A helical minibinder against an archaeal flavodoxin

A tyrosine sits on an exposed helix of this flavodoxin from Candidatus Methanomethylicaceae, near the end of a strip of leucines and phenylalanines flanked by basic side chains. A 76-residue binder of three helices is modelled against that strip. All structures and binding effects described here come from computation, and none has been measured in the laboratory.

Target sequence: MMDMKPLVVYYSRTGNTRMVAEKIASLLGCELAEIVDLKNRKGLFGFLGAGYSSYTRKLTQIKAPDQDPSAYDLIVVGTPIWAGNITPAVRTYLTKIVPEVAQEKKYALFYTSYSSEQPKAVKDFCTLIKGDPVAKLSVLHKDVKSGKFDPQVQAFVEALRSSEKEKSS

Starting binder: LEEQKKEFKKIVRKVIEAQGKALEEDKPEAFRDKYYDELEEEMKKEFPKEVIDDTEEEMEAVFEAKMKEVFKKKAQ

Predicted structure:
């Protein structure tokens, strides 16, 4: 078990990111918290608007998780990638909810997408957390749909555990 | 039904192309959230739900491909 207290926080529209988040939280033995986007993102036109909003770095209205981020040492953030960027819900969480806690935090990122390289999304995430994530995980939509992502998640969790050992040696 | 899907996809492709052009020109204002809500209402009046639902995955892929193209152009 980790000495750091992790929280897995995610947004998911169609369940792909939720499936990955659930596996990560299970292996970490930690709480799982959903960010709810209050804007309707369902259907094709919801997706088109969502993609445009993600690309242009818009915020949205969210119902933040009940879990207070100040109670956790590591925030493991999950998002689908829309139009090459993190979602408005995740951006809003990192912009409006997390900064209200006046503590040093560590972050990790996982995302679901059509392609593994997402440089705009990763850059924006690093800007929002004012640093680098201790680990990153990319899972392709096809691998979520086929259920073929367990080795990737296991490696990600091991990287999280290894980052803890390096902090205080 | 297939003819309606063809017509619907043609309209959506034009919307996606206009979105991409607006982003390439740094003129994004026309495609705020209200635009998509109004477009959805209009399309639901003209096309059966089955037509819209059956084409969704293909049109989402077209959108993502266009956004990759826009990103690549603006990164240069």
């Amino acid at each position: 078990m980790m000495d750091m207290k992790p929280l897995v926080v995610y947004y998911s529209r169609t369940g792909n990111t939720r499936m990955v988040a659930e596996k990560i939280a299970s292996l970490l033995g930690c709480e799982l918290a959903e960010i709810v986007d209050l804007k309707n993102r369902k259907g094709l036109f919801g997706f088109l608007g969502a993609g445009y909003s993600s690309y242009t770095r818009k915020l949205t209205q969210i119902k933040a998780p009940d879990q207070d981020p100040s109670a956790y040492d590591l925030i493991v953030v999950g998002t689908p990638i829309w139009a090459g960027n993190i979602t408005p819900a995740v951006r809003t969480y990192l912009t409006k909810i997390v900064p209200e806690v006046a503590q040093e935090k560590k972050y990790a990122l996982f995302y679901t997408s059509y392609s593994s390289e997402q440089p705009k999304a990763v850059k924006d995430f690093c800007t929002l957390i004012k640093g680098d994530p201790v680990a990153k995980l990319s899972v392709l939509h096809k691998d979520v749909k086929s259920g073929k992502f367990d080795p990737q998640v296991q490696a990600f969790v091991e990287a999280l555990r290894s980052s803890e050992k390096e902090k205080s040696s | 039904l297939e003819e309606q899907k063809k017509e619907f996809k043609k309209i959506v492709r034009k919307v996606i192309e206009a979105q991409g052009k607006a982003l390439e020109e740094d003129k994004p204002e026309a495609f705020r959230d209200k635009y998509y809500d109004e477009l959805e209402e209009e399309m639901k009046k003209e096309f059966p739900k089955e037509v819209i639902d059956d084409t969704e995955e293909e049109m989402e892929a077209v959108f993502e491909a266009k956004m990759k193209e826009v990103f690549k152009k603006k990164a240069q």

The tyrosine is target Tyr52, and the strip includes Leu44, Phe45, Phe47 and Leu48. Every change is made in the binder, and each design is built on and compared with the template, meaning the best design so far.

Design 1. Leu23Asn/Glu40Gln changes a helix 1 leucine lying against target Tyr52 and Tyr55, and a helix 2 glutamate resting on target Phe45. The variant's affinity is estimated to be far lower than the template's. No reliable binding mode emerges. A small polar amide is probably a poor cover for two aromatic rings, though either change could be responsible.

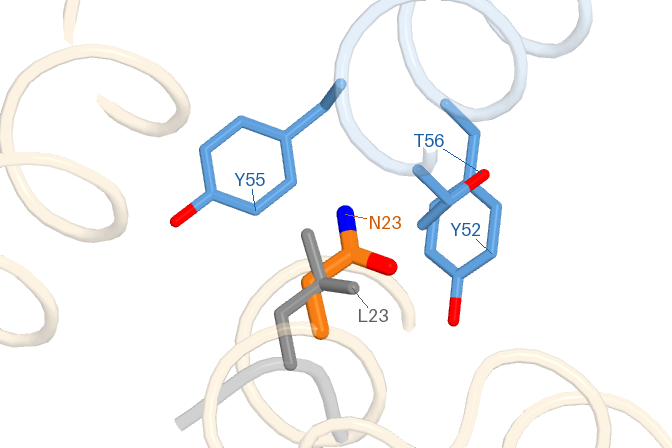
Leu23Asn, overlaid on the template's pose near Tyr52, Tyr55 and Thr56, with the old side chain gray, the new one orange and target residues blue. The close-ups each come from a single predicted structure, whose polar contacts are dashed; a bond that most other predictions lack is treated as absent in the text.

Design 2. Tyr36Phe/Glu40Lys removes the hydroxyl from a helix 2 ring lying over target Leu48 and Gly49, and reverses the charge beside target Phe45. Compared with the template, it produces looser predicted binding. Its placement on the target is uncertain, so the contacts cannot say which change costs more.

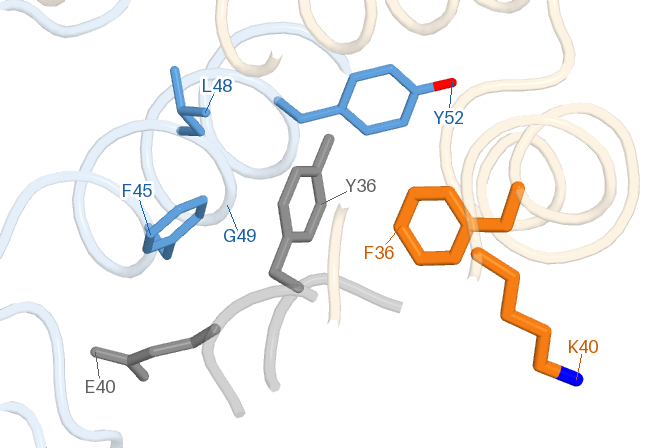
Tyr36Phe/Glu40Lys, overlaid on the template's pose near target Phe45, Leu48, Gly49 and Tyr52.

Design 3. Glu40Met alone puts an uncharged, flexible chain in place of the glutamate on target Phe45. It likely disfavors complex formation. The model finds no convincing pose. Methionine ordinarily suits an aromatic neighbor, so I infer that greasiness is not enough here, perhaps because the position is partly exposed to water.

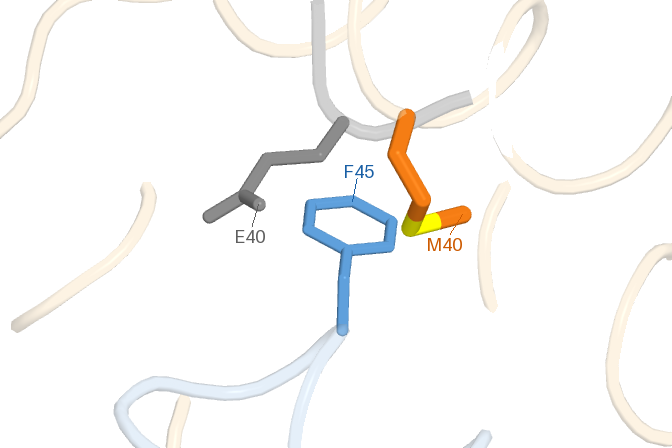
Glu40Met, overlaid on the template's pose beside target Phe45.

Design 4. Glu40Leu/Met43Phe changes two helix 2 residues that both lean on target Phe45. Introducing the pair is predicted to lower binding sharply. The binder no longer docks with any certainty. A branched chain and a rigid ring may fit around that phenylalanine less easily than the two flexible chains they replace.

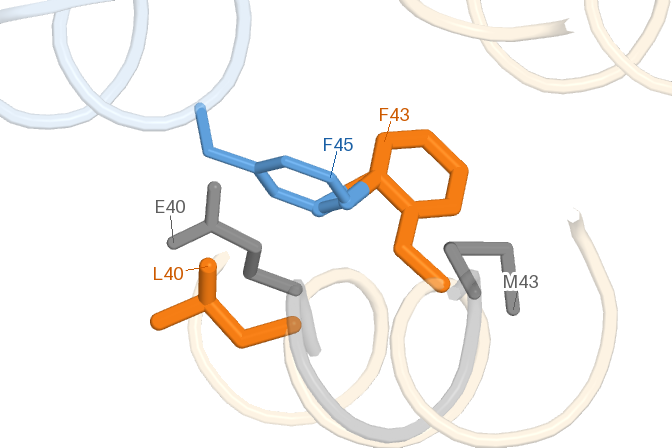
Glu40Leu/Met43Phe beside target Phe45.

Design 5. Met59Ile replaces a helix 3 methionine in contact with target Leu44. The expected effect on affinity is detrimental. No dependable pose remains to inspect, but isoleucine is shorter and branches next to the backbone, so it may fail to reach the leucine as methionine does.

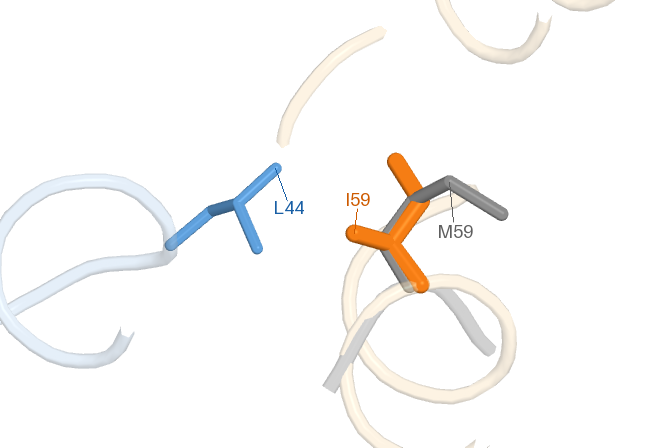
Met59Ile, overlaid on the template's pose beside target Leu44.

Design 6. Glu40Lys/Glu46Lys reverses two charges on helix 2, one against target Phe45 and one with no persistent target contact. If you make both changes, predicted binding goes up, and this design becomes the template. Lys40 still lies on Phe45, and Lys46 stays clear of the target. Lysine offers a ring several methylenes while keeping a charged tip in water, which may suit this spot. Yet Lys40 also appeared in the weaker design 2, and neither change is tested alone, so the credit stays with the pair.

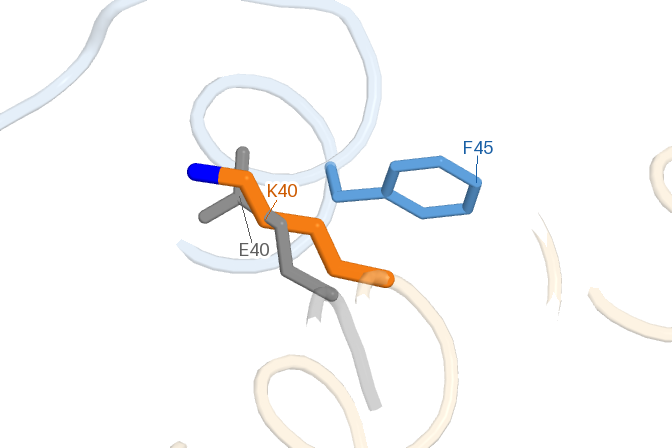
Glu40Lys beside target Phe45.

Design 7. Asp33Thr/Phe71Tyr alters a helix 2 aspartate paired with target Lys39 and a helix 3 ring touching target Tyr55, Ala83 and Gly84. The estimated affinity falls far below the template's. The complex is too uncertain to read. Threonine cannot form the salt bridge, which is a plausible cost, but the added hydroxyl at 71 may also matter.

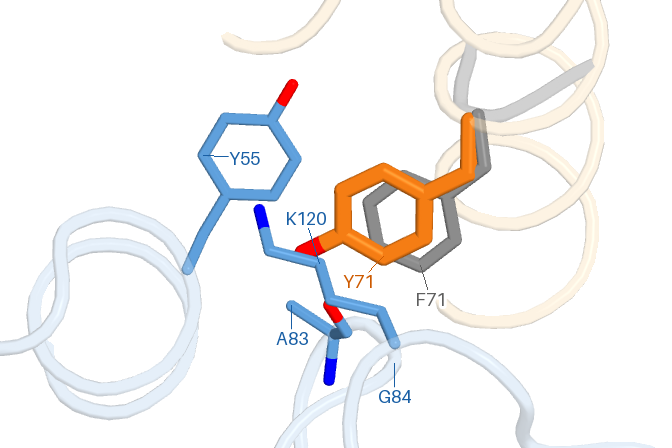
Phe71Tyr, overlaid on the template's pose near target Tyr55, Ala83, Gly84 and Lys120.

Design 8. Ala61Lys/Val62Ala changes neighbors on helix 3: the alanine touches target Tyr114, while the valine makes no regular target contact. Against the template, the pair produces much tighter predicted binding and is carried forward. Lys61 lies on Tyr114, Ala62 remains off the interface, and binder Glu56 loses a salt bridge to target Arg13. The contacts hardly explain so large a gain. Lysine may cover more of the ring, and alanine favors a helix more than valine does, but the two effects cannot be separated.

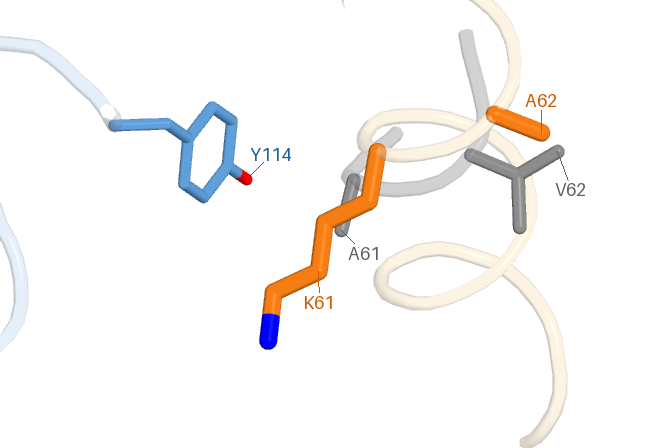
Ala61Lys/Val62Ala near target Tyr114.

Design 9. Phe31Ile replaces a ring that rests on target Tyr52 from the loop after helix 1. It likely disfavors complex formation strongly. Ile31 still touches Tyr52 and adds a backbone hydrogen bond to it, but binder Asp33 loses both its packing and its salt bridge with target Lys39. My reading is that the phenylalanine helps position the loop and the start of helix 2, and the new bond does not make up for that.

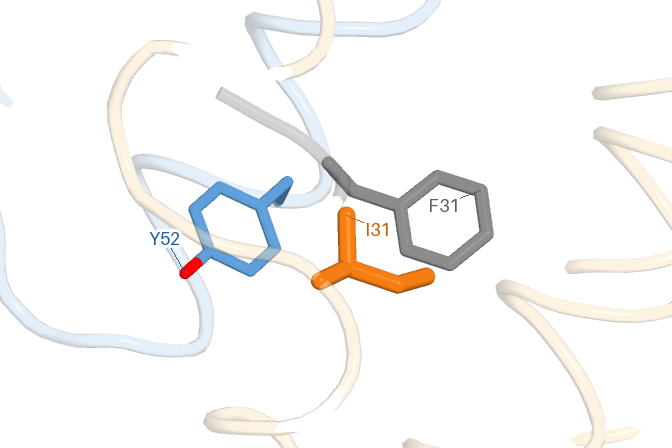
Phe31Ile beside target Tyr52.

Design 10. Ala22Leu enlarges a helix 1 residue that only grazes target Tyr52. Introducing it is expected to lower binding substantially. Leu22 finds no lasting target contact, and binder Gln19 loses its hydrogen bond to the backbone of target Leu48. Binder Glu56 regains target Arg13 and binder Glu60 picks up target Tyr114, evidently without compensating. The extra bulk may nudge helix 1 out of place.

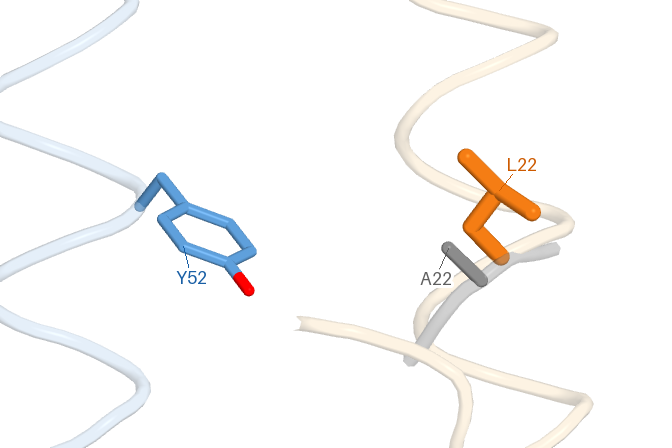
Ala22Leu near target Tyr52.

Design 11. Phe8Gly strips away a helix 1 side chain that spans target Leu44 and Phe45. The predicted effect on affinity is strongly detrimental. The model cannot place the binder reliably. Glycine probably leaves both hydrophobic residues less covered and loosens the helix as well.

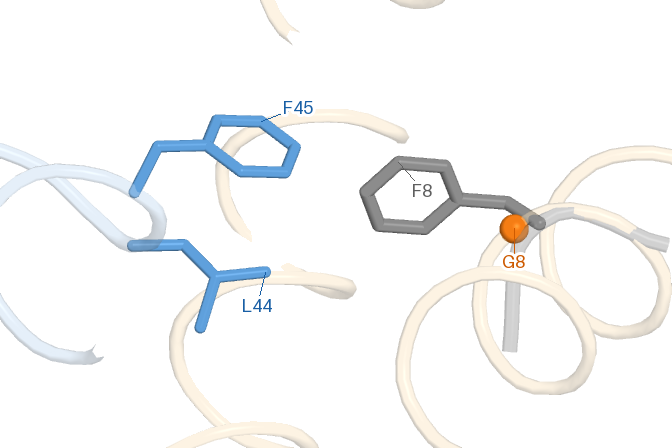
Phe8Gly, overlaid on the template's pose near target Leu44 and Phe45.

Design 12. Pro28Phe/Asp33Gln changes a loop proline that touches target Tyr52 and hydrogen-bonds to it through the backbone, along with the aspartate paired with target Lys39. If you make these changes, computed binding drops steeply. No trustworthy pose survives. Losing the proline may reshape the loop, and glutamine, like the threonine of design 7, lacks the charge to pair with lysine.

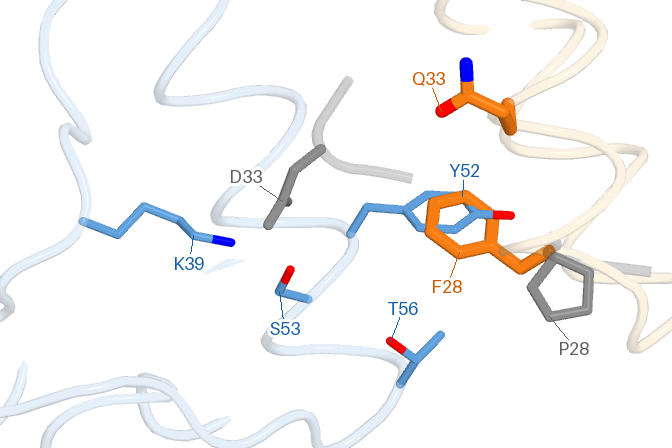
Pro28Phe/Asp33Gln, overlaid on the template's pose near target Lys39, Tyr52, Ser53 and Thr56.

Design 13. Gln19Phe/Phe63Asp replaces the helix 1 glutamine that bonds to the backbone of target Leu48 and touches Tyr52, and the helix 3 ring seated among target Phe47, Leu48, Gly51 and Ala83. Affinity is estimated to be much lower than the template's. The binding mode is unresolved. A carboxylate in that nonpolar hollow should be costly, and a phenylalanine side chain cannot supply the hydrogen bond, so both changes are suspect.

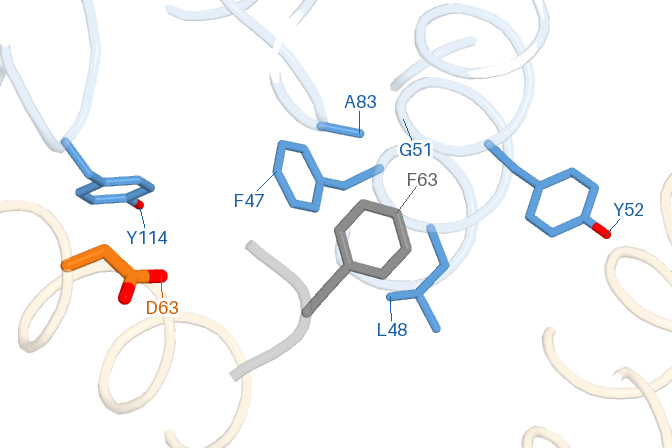
Phe63Asp, overlaid on the template's pose among target Phe47, Leu48, Gly51 and Ala83.

Design 14. Leu39Val/Lys40Ile changes two adjacent helix 2 residues that both contact target Phe45. Relative to the template, it produces far looser predicted binding. The docking is again uncertain. Two beta-branched residues in a row may weaken the helix and reach the ring less well.

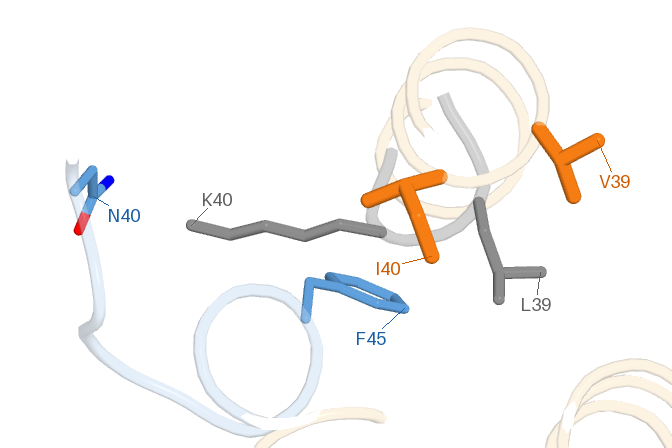
Leu39Val/Lys40Ile near target Asn40 and Phe45.

Design 15. Lys40Gly/Glu60Asp removes the lysine on target Phe45 and shortens a helix 3 glutamate that pairs with target Arg13, lies on Phe47 and hydrogen-bonds to Tyr114. This likely disfavors complex formation by a wide margin. The binder shifts: Gly40 only brushes target Leu44 and Phe45, and Asp60 trades all three partners for a bond to the backbone of target Ala83. On helix 1, Val12 moves from target Leu44 to Phe45, Phe8 loses Phe45, and Gln19 loses its hydrogen bond. Side-chain length at one or both positions seems to keep the binder in register.

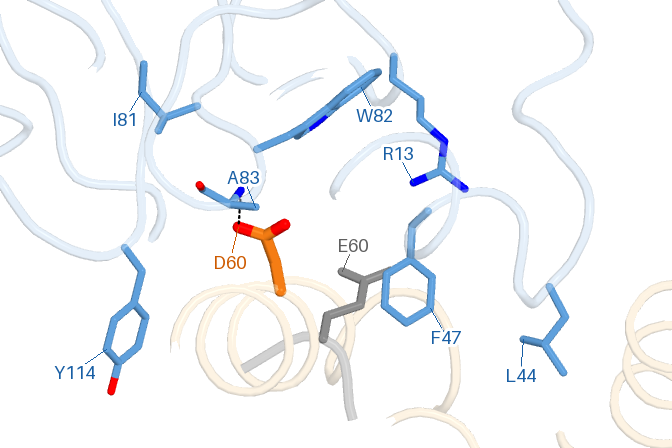
Glu60Asp with target Arg13, Phe47, Ala83 and Tyr114 among the surrounding residues.

Design 16. Phe71Glu puts an acid in place of the helix 3 ring, which in this template rests against target Lys120. Introducing it is predicted to raise binding, and it becomes the template. Glu71 forms a salt bridge with Lys120, and both touches and hydrogen-bonds to target Tyr55. This rim of the site offers an amine and a hydroxyl, which a carboxylate can presumably use better than a ring can.

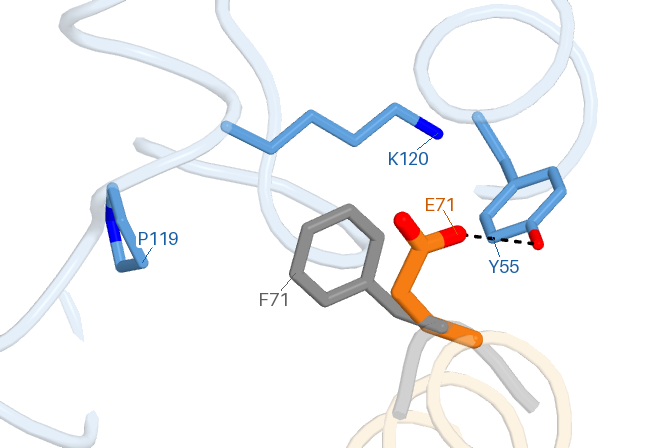
Phe71Glu near target Tyr55, Pro119 and Lys120.

Design 17. Phe8Asp/Glu56Leu changes the helix 1 ring over target Leu44 and Phe45, and a helix 3 glutamate lying against target Gly43 and Leu44. The expected effect on affinity is severely detrimental. No credible pose is found. As with glycine in design 11, losing the ring at 8 probably uncovers the hydrophobic patch, though Leu56 may contribute.

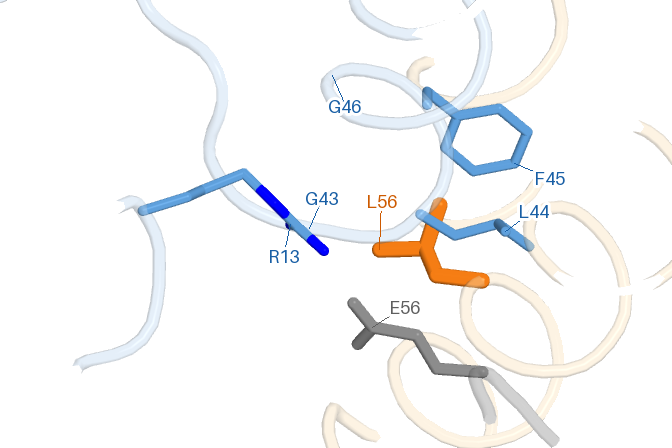
Glu56Leu, overlaid on the template's pose near target Arg13, Gly43 and Leu44.

The best overall is design 16, which carries Glu40Lys/Glu46Lys/Ala61Lys/Val62Ala/Phe71Glu. Its interface is modelled with confidence, and its predicted binding is far better than that of the starting design.

Final binder: LEEQKKEFKKIVRKVIEAQGKALEEDKPEAFRDKYYDELKEEMKKKFPKEVIDDTEEEMEKAFEAKMKEVEKKKAQ

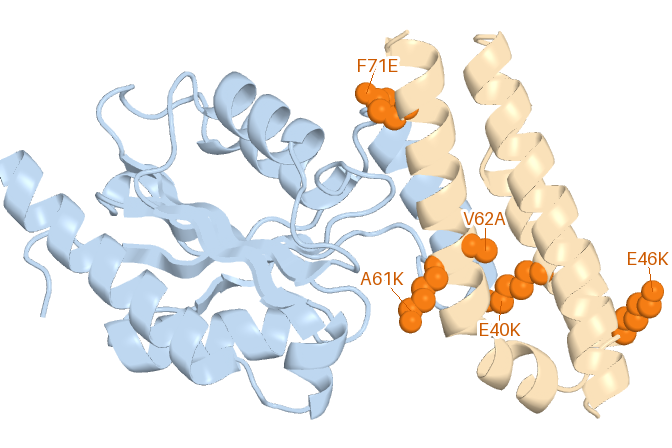
The final complex, with the target pale blue, the binder pale orange and side chains that differ from the start as orange spheres.

The predictions favor a binder that covers the target's hydrophobic strip with well-fitted nonpolar side chains. Binder Phe8 and Met59 serve target Leu44, and Phe8, Leu39 and Met43 gather around Phe45. Binder Tyr36 lies over target Leu48, while Phe63 fills the hollow beside Phe47. Target Tyr52 is enclosed by binder Gln19, Leu23, Pro28 and Phe31, with a small residue preferred at 22. The evidence is most direct at 8, 22, 31 and 59, where single changes were tried.

Around the rim, the predictions favor acids facing the target's bases: Asp33 for Lys39, Glu60 for Arg13 and, best supported, Glu71 for Lys120 and Tyr55. They also favor long, charged chains at the edges of aromatic rings, as with Lys40 on target Phe45 and Lys61 on Tyr114, although each gained only with a partner, Lys46 and Ala62 respectively. They argue against glycine or charge in place of the central rings, beta-branched substitutes for longer contact residues, added bulk at 22 and a purely hydrophobic residue at 40.